Target: a fasciclin domain-containing protein from Polaromonas sp.

Target sequence: MLNRRFLIIVTALTALAGCATPSNPVSVADAIAAKPQLSTLSSLLAKSGLADSLKESGPFTVFAPSNEAFAKVPAKIMEGLTSDPAKLKAVLSYHVIAGKLMAADIKNGNSKTVNGASIALAKAGDFVTVEEALVQTPDIRAGNGVVHIVDSVLLPPASR

Starting design, a nanobody: QVQLQESGGGLVQPGGSLRLSCAASGTTFSYSLMGWYRQAPGKERELVASIFRLGTTIYAESVEGRFTISRDNVKNTLYLQMNSLKPEDTAMYYCRDLRTNSWGQGTQVTVSS

The two are predicted to dock like this:
Amino acid sequence: MLNRRFLIIVTALTALAGCATPSNPVSVADAIAAKPQLSTLSSLLAKSGLADSLKESGPFTVFAPSNEAFAKVPAKIMEGLTSDPAKLKAVLSYHVIAGKLMAADIKNGNSKTVNGASIALAKAGDFVTVEEALVQTPDIRAGNGVVHIVDSVLLPPASR
Amino acid sequence: QVQLQESGGGLVQPGGSLRLSCAASGTTFSYSLMGWYRQAPGKERELVASIFRLGTTIYAESVEGRFTISRDNVKNTLYLQMNSLKPEDTAMYYCRDLRTNSWGQGTQVTVSS
Repeated sequence: MLNRRFLIIVTALTALAGCATPSNPVSVADAIAAKPQLSTLSSLLAKSGLADSLKESGPFTVFAPSNEAFAKVPAKIMEGLTSDPAKLKAVLSYHVIAGKLMAADIKNGNSKTVNGASIALAKAGDFVTVEEALVQTPDIRAGNGVVHIVDSVLLPPASR
Repeated sequence: QVQLQESGGGLVQPGGSLRLSCAASGTTFSYSLMGWYRQAPGKERELVASIFRLGTTIYAESVEGRFTISRDNVKNTLYLQMNSLKPEDTAMYYCRDLRTNSWGQGTQVTVSS
């Protein structure tokens, strides 16, 4: 006769296994698309065709205006951007540096953008500015670069 | 390591055309954001045009509609077609791989009557 001993089967489900959880988005475009406060930028990147370009190997640094930053742009300027794909691409590419710049690596001076025009970077203690914009949330990492959320839209000299 | 070699510069009359080429050697051209830059005497080097791996282009306002950037990812060659050339287009023209921050030695373009 079989002896029915109690095997206490501990159902301690090891909760975890989640070794496949990605810690960072694959691209800066994906990082931007994942943030609700960047939804305006994400939509404009898609409209301009730069969203797919920012999925390339990079590295890229994106100074990403928040939805609140876009709300401060005069309506006439926004209408001009949304009705002219070439102008939209020029303005959006002014927010992109070819290279990886973490906030700790930012130094006072000018950097060339993908637009070709320079942007002025400044750092004072923990504060980083890009032209007249303040970096609100630095160092959002992606597989192909980094995103910094800024409080104002950057306008290249030709659009001012 | 990427090596870039420009060619196709020369002397041309106003309204003329030139085609620049940049031959890339090395491992990463087909993955790189590429660009043409120029530097006139006494001026800073400026972007002329750039092109993403998959063909999205960006132009300086001063050349838009006159210049066309293109790339051949099989031959690892970057091109700049320059039409309706003006004296202010006179400069040394440089090829750049923006991924590696590599530059060519440049090719001179002179637009003069």

Both the structures and the changes in binding reported here were computed, and none of them was measured. Residues are numbered sequentially along each chain shown.

## Trial 1: I58->H and L98->V

The first mutant carried two replacements in the binder. I58, in CDR2, packed on the target's K89, and L98, in CDR3, packed on the target's A98. Histidine brought a more polar ring to position 58, while valine kept position 98 apolar but made it smaller.

The modelled interface deteriorated badly, and the starting design remained the working design. Neither new side chain could be placed against the target with any confidence. Histidine may suit the packing on K89 less well than a purely apolar side chain, but the two replacements were made together and their effects cannot be separated.

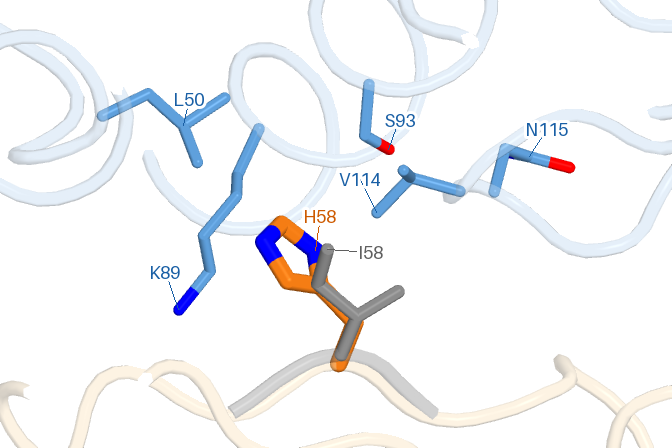
I58->H laid onto the starting design's pose, with the old side chain in gray, the new one in orange and target residues L50, K89, S93, V114 and N115 in blue. These views use one predicted model apiece and draw its polar contacts as dashes; the text follows the consensus of the predictions, so the two can differ.

## Trial 2: L54->I and T57->I

Both replacements fell in CDR2. The backbone of L54 hydrogen-bonded to the target's E56, and the backbone of T57 did the same with K89. Isoleucine at 54 moved the side chain's branch closer to the backbone; at 57 it exchanged a small polar residue for a larger apolar one.

This mutant ranked far lower, so neither replacement was kept. The prediction gave no reliable placement for either isoleucine. Since both original bonds came from the backbone, the new side chains did not remove the bonding groups themselves. Their different shapes may have disturbed the loop, though the contacts do not show this directly.

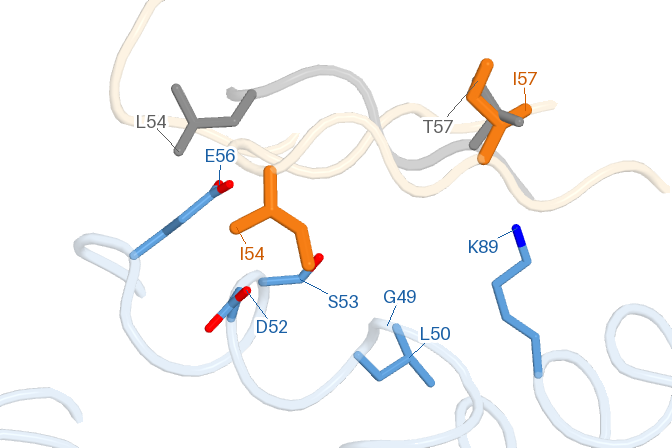
L54->I and T57->I laid onto the earlier design's pose, with target residues G49, L50, D52, S53, E56 and K89.

## Trial 3: R53->I

R53, also in CDR2, met the target's E56 in two ways: its backbone made a hydrogen bond, and its side chain packed against the same residue. The single replacement put isoleucine there, removing the positive charge and adding a branch next to the backbone.

It was predicted to be very harmful, and R53 stayed. No trustworthy contact with E56 could be read from the new model. A likely reason is that isoleucine's bulk close to the backbone fits poorly where the loop's backbone meets the target.

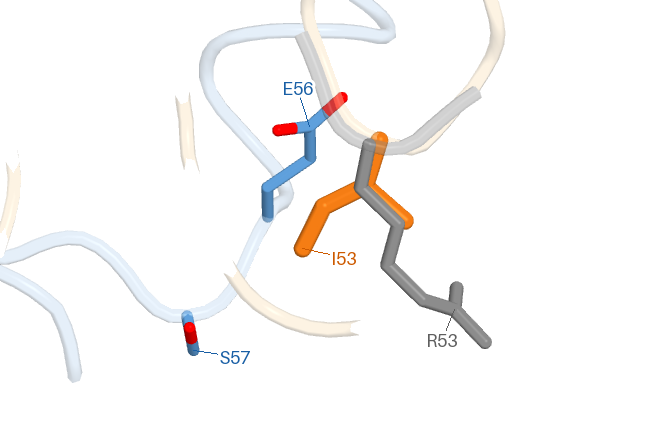
R53->I, with target residues E56 and S57.

## Trial 4: Y31->K and R99->F

Here one replacement was in CDR1 and one in CDR3. Y31 made only slight contact with the target's S57. R99 lay near the target's S57, G58 and P59 without settling firmly on any of them. Lysine exchanged an aromatic ring for a flexible, charged chain; phenylalanine did roughly the reverse.

The mutant ranked higher, and both replacements were carried into the working design. The backbone of K31 now hydrogen-bonded to S57, while F99 packed on G58, P59, F60 and A98 of the target. An apolar aromatic ring probably suits that largely apolar patch better than a charged arginine, but the pair was tested together, so the gain cannot be assigned to either one.

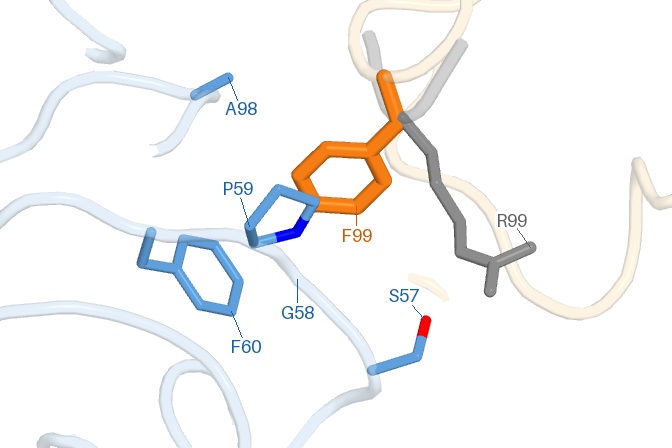
R99->F, with target residues S57, G58, P59, F60 and A98.

## Trial 5: L33->F and F52->V

L33, in CDR1, touched the target's A98 and V114 lightly. F52, in CDR2, had a much broader role, packing on the target's L50, S53, E56, F60 and V114. This mutant enlarged the first side chain and shrank the second.

The predicted result was a large loss, and the working design was unchanged. Neither residue had a dependable position in the new model. Valine is smaller than phenylalanine and has no ring, so it probably could not cover the same five target residues. What L33->F contributed remains unknown.

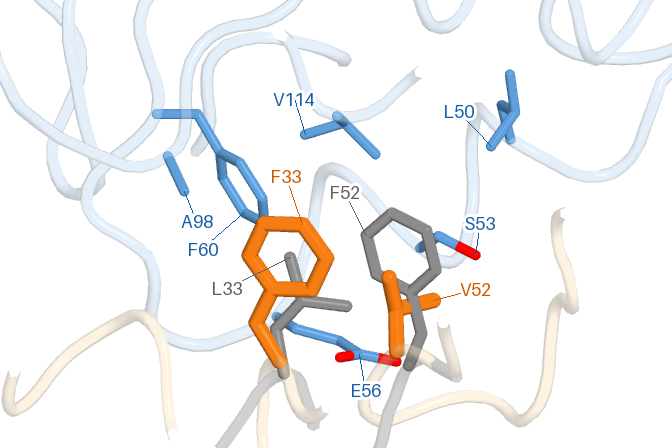
L33->F and F52->V laid onto the earlier design's pose, with target residues L50, S53, E56, F60, A98 and V114.

## Trial 6: L98->F and F99->I

Two neighbors in CDR3 changed together. L98 packed on the target's A98, and F99 covered G58, P59, F60 and A98. The replacements moved the aromatic ring from position 99 to position 98.

The mutant ranked far lower and was set aside. F98 still packed on the target's A98, but I99 reached only G58 and P59, giving up F60 and A98. Elsewhere, the binder's I58 no longer packed on K89. Isoleucine's smaller, ring-free side chain is a plausible reason for the narrower contact at 99, although L98->F may also have played a part.

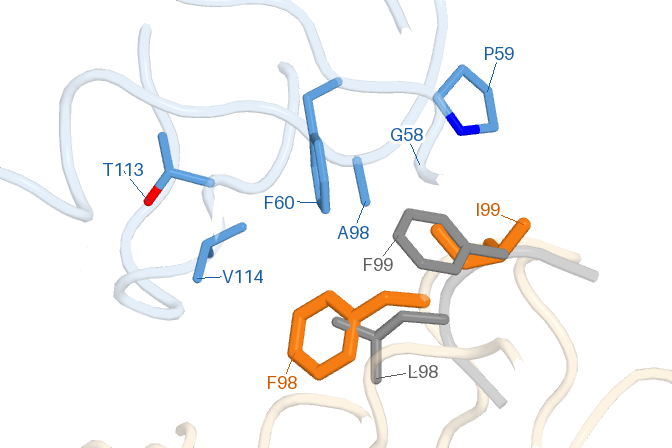
L98->F and F99->I, with target residues G58, P59, F60, A98, T113 and V114.

## Trial 7: F99->L

This mutant changed position 99 alone. F99 packed on the target's G58, P59, F60 and A98; leucine is also apolar, but smaller and not aromatic.

The replacement was predicted to be harmful, though less severely than the one before it, and F99 was retained. L99 packed on G58 and A98 but lost P59 and F60, and the binder's L98 lost its packing on the target's A98. Being apolar was apparently not enough: the size and flat ring of phenylalanine seem to matter here.

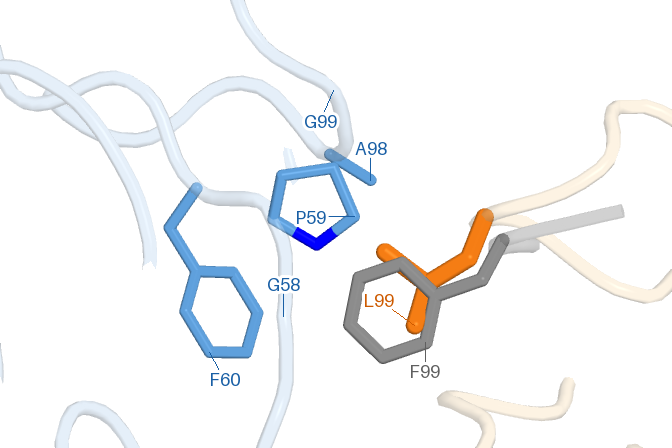
F99->L, with target residues G58, P59, F60, A98 and G99.

## Trial 8: I58->L and F99->W

I58 packed on the target's K89, and F99 on G58, P59, F60 and A98. Leucine altered the shape at 58 without changing its apolar character, and tryptophan put a larger aromatic ring at 99.

The modelled interface deteriorated sharply, leaving the working design as it was. Yet the replaced positions kept their contacts: L58 packed on K89 and also S93, and W99 covered the same four residues as F99. The losses were elsewhere, in the backbone hydrogen bond from K31 to S57 and the packing of L98 on A98. Tryptophan's extra bulk may have shifted the neighboring loops, but the contacts only partly explain so large a drop.

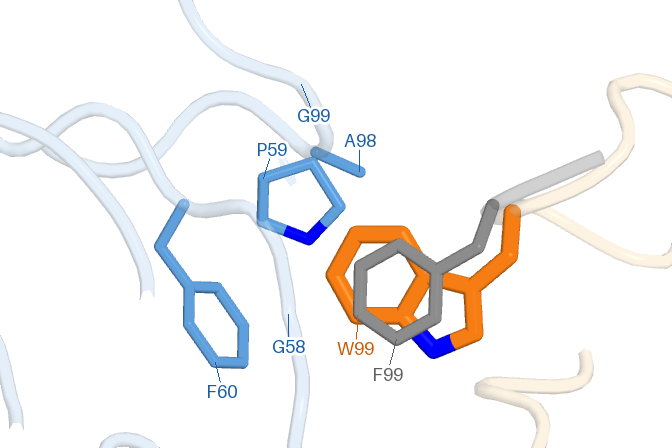
F99->W, with target residues G58, P59, F60, A98 and G99.

## Trial 9: K31->S

K31, in CDR1, hydrogen-bonded through its backbone to the target's S57. Serine removed the long, charged side chain and left a short polar one.

The mutant ranked lower, and K31 was kept. S31 had no lasting contact with the target. The binder's L54 gained packing on E56, while L98 lost its packing on A98. Because the original bond was made by the backbone, its loss is not a direct effect of removing lysine's charge; the longer side chain may simply help hold this part of the loop near the target.

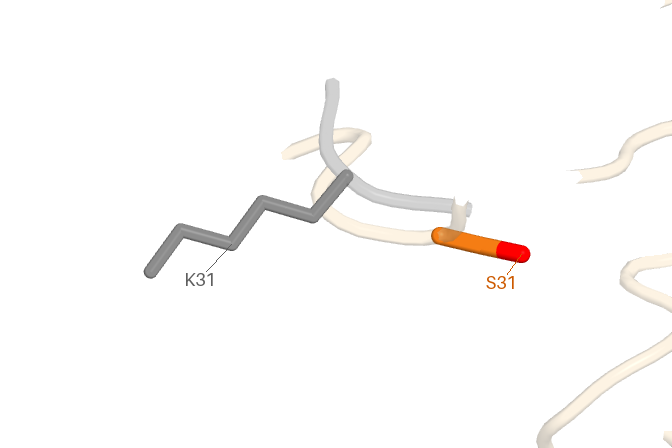
K31->S, with the old binder laid onto the new pose and no target residue close enough to be drawn.

## Trial 10: L98->E

L98 packed on the target's A98. The replacement put a negatively charged glutamate at this CDR3 position.

It was predicted to be helpful, and E98 joined the working design. The new side chain made only slight contact with the target's A98, so the gain did not come from better packing there. The binder's framework residue Y37 now packed on the target's K112, which may account for some of the improvement. The rest is not explained by the contacts.

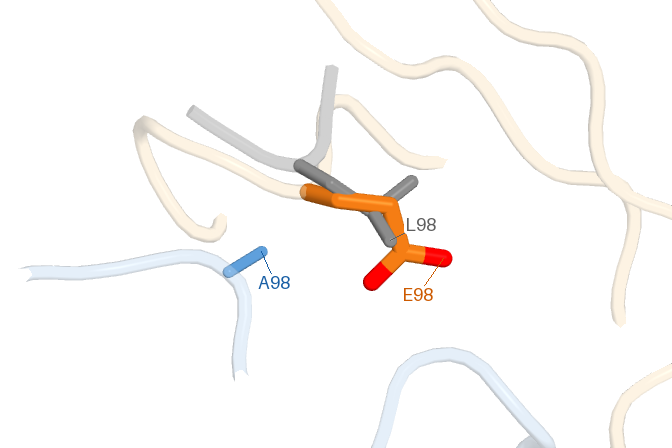
L98->E, with target residue A98.

## Trial 11: F52->R

F52 still packed on the target's L50, S53, E56, F60 and V114. This time it was replaced alone, by arginine, which is long enough to reach but charged and not aromatic.

The mutant ranked far lower, and F52 stayed in place. None of its five contacts could be confidently assigned to R52. A charged side chain is probably a poor match for a site that includes L50, F60 and V114.

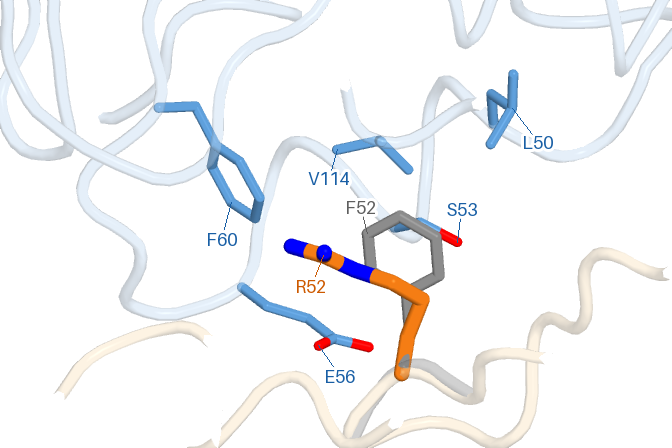
F52->R laid onto the earlier design's pose, with target residues L50, S53, E56, F60 and V114.

## Trial 12: T28->D and R53->A

T28, in CDR1, had no steady contact with the target. R53 hydrogen-bonded to E56 through its backbone and packed on it with its side chain. Aspartate added a negative charge at 28, and alanine cut the side chain at 53 down to a methyl group.

The modelled interface improved, and both replacements entered the working design. D28 remained without a steady contact. A53 kept the backbone hydrogen bond to E56 but gave up the side-chain packing, while K31 now packed on S57. Alanine's small size probably lets the backbone keep its bond without a bulky side chain to accommodate. How much each replacement contributed is unresolved.

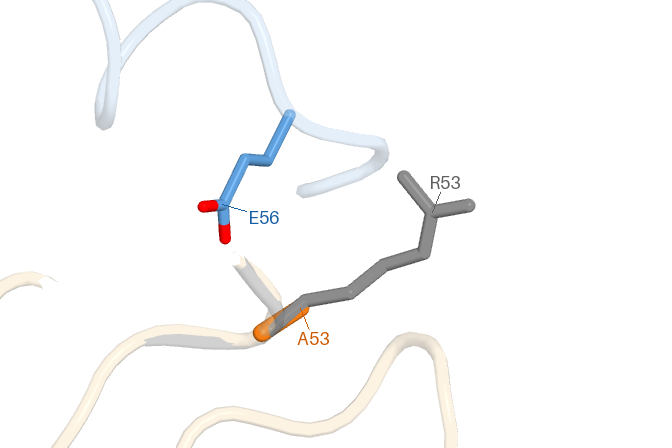
R53->A, with target residue E56.

## Trial 13: A53->I

With alanine now at position 53, its backbone bonded to the target's E56. This mutant put isoleucine there on its own.

The replacement was predicted to be strongly harmful, and A53 was retained. The model offered no reliable contact for I53. Isoleucine had also ranked far lower when it replaced arginine, so the problem is probably its bulk near the backbone, whichever residue it replaces.

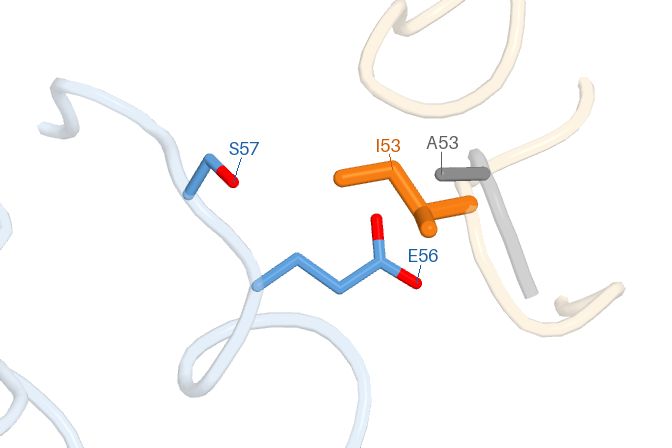
A53->I laid onto the earlier design's pose, with target residues E56 and S57.

## Trial 14: F52->Y and L54->F

F52 packed on the target's L50, S53, E56, F60 and V114. L54 both hydrogen-bonded to E56 through its backbone and packed on it. Tyrosine kept the ring at 52 but added a hydroxyl group, and phenylalanine made position 54 larger and aromatic.

The mutant ranked far lower, and the working design stood. Neither new residue could be placed confidently. The added polar group at 52 or the extra bulk at 54 could be responsible; this pair does not say which.

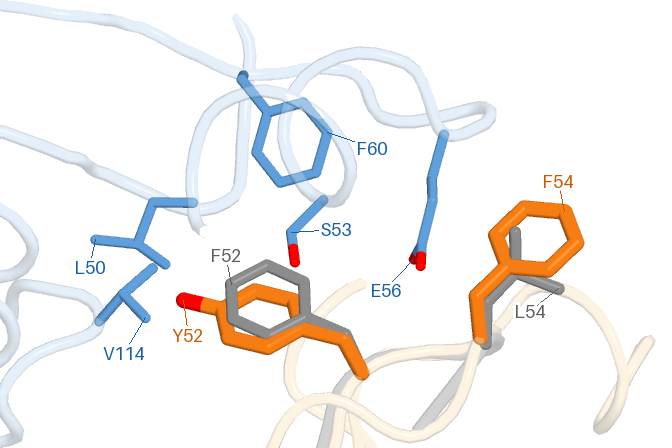
F52->Y and L54->F laid onto the earlier design's pose, with target residues L50, S53, E56, F60 and V114.

## Trial 15: L33->F and F52->L

L33 packed on the target's V114, beside the broad contact made by F52. Phenylalanine enlarged position 33, and leucine kept position 52 apolar while removing its ring.

A large predicted loss followed, and both original residues were kept. No dependable contacts emerged for F33 or L52. Leucine probably fills the site less completely than phenylalanine, but L33->F may have done some or all of the harm.

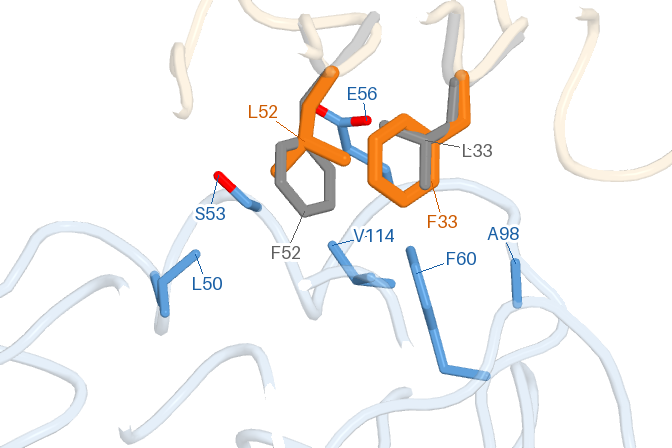
L33->F and F52->L laid onto the earlier design's pose, with target residues L50, S53, E56, F60, A98 and V114.

## Trial 16: S50->G and F99->W

S50, in CDR2, made slight contact with the target's V114, and F99 packed on G58, P59, F60 and A98. Glycine removed the side chain at 50, while tryptophan enlarged the ring at 99.

This mutant was predicted to be much worse, so neither replacement was adopted. Neither position had a reliable placement. Glycine's added flexibility may have loosened CDR2, and tryptophan may be too large, but the two possibilities were not separated.

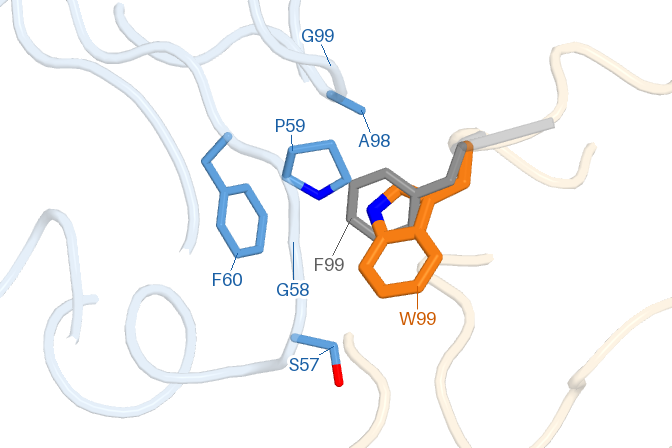
F99->W, with target residues S57, G58, P59, F60, A98 and G99.

## Trial 17: A53->H and L54->W

Both replacements enlarged neighboring CDR2 residues that met the target's E56. A53 hydrogen-bonded to it through the backbone; L54 did the same and also packed on it. Histidine and tryptophan each brought in a ring.

The mutant ranked far lower, and the working design was left unchanged. The model settled on no credible position for either ring. Too much bulk in this stretch is the likely reason, though either residue could be the main cause.

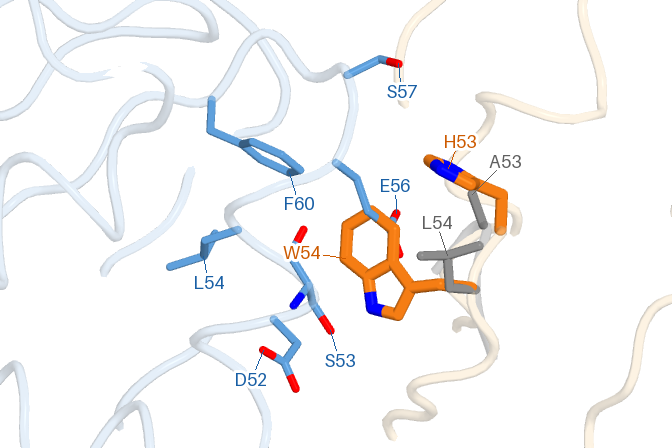
A53->H and L54->W laid onto the earlier design's pose, with target residues D52, S53, L54, E56, S57 and F60.

## Final design

The best design overall was the one formed in trial 12. It carried T28->D, Y31->K, R53->A, L98->E and R99->F, and ranked far higher than the starting design in predicted binding.

Final sequence: QVQLQESGGGLVQPGGSLRLSCAASGTDFSKSLMGWYRQAPGKERELVASIFALGTTIYAESVEGRFTISRDNVKNTLYLQMNSLKPEDTAMYYCRDEFTNSWGQGTQVTVSS

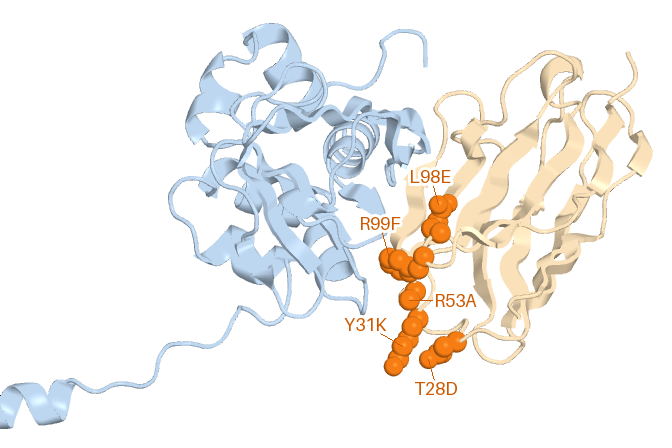
The whole final complex, with the target in pale blue, the binder in pale orange and the side chains that differ from the start as orange spheres.

## What this target wants from a binder

The predictions favor phenylalanine at two binder positions. F52 covers the target's L50, S53, E56, F60 and V114; arginine alone ranked far lower there, and valine, leucine and tyrosine did so in pairs. F99 covers G58, P59, F60 and A98. Leucine alone ranked lower, while isoleucine and tryptophan ranked far lower in pairs.

Between them, CDR2 should stay compact where its backbone meets E56. Alanine is favored at 53, and isoleucine is best avoided. Leucine is the safest choice at 54, although its alternatives were tested only in pairs. Lysine is favored over serine at 31, near S57, and glutamate over leucine at 98, where strong packing seems unnecessary.

L33, S50, T57 and I58 are best left alone, with less certainty, since their replacements were always tested alongside others. The value of D28 is also unsettled: it arrived with A53 and touches nothing steadily.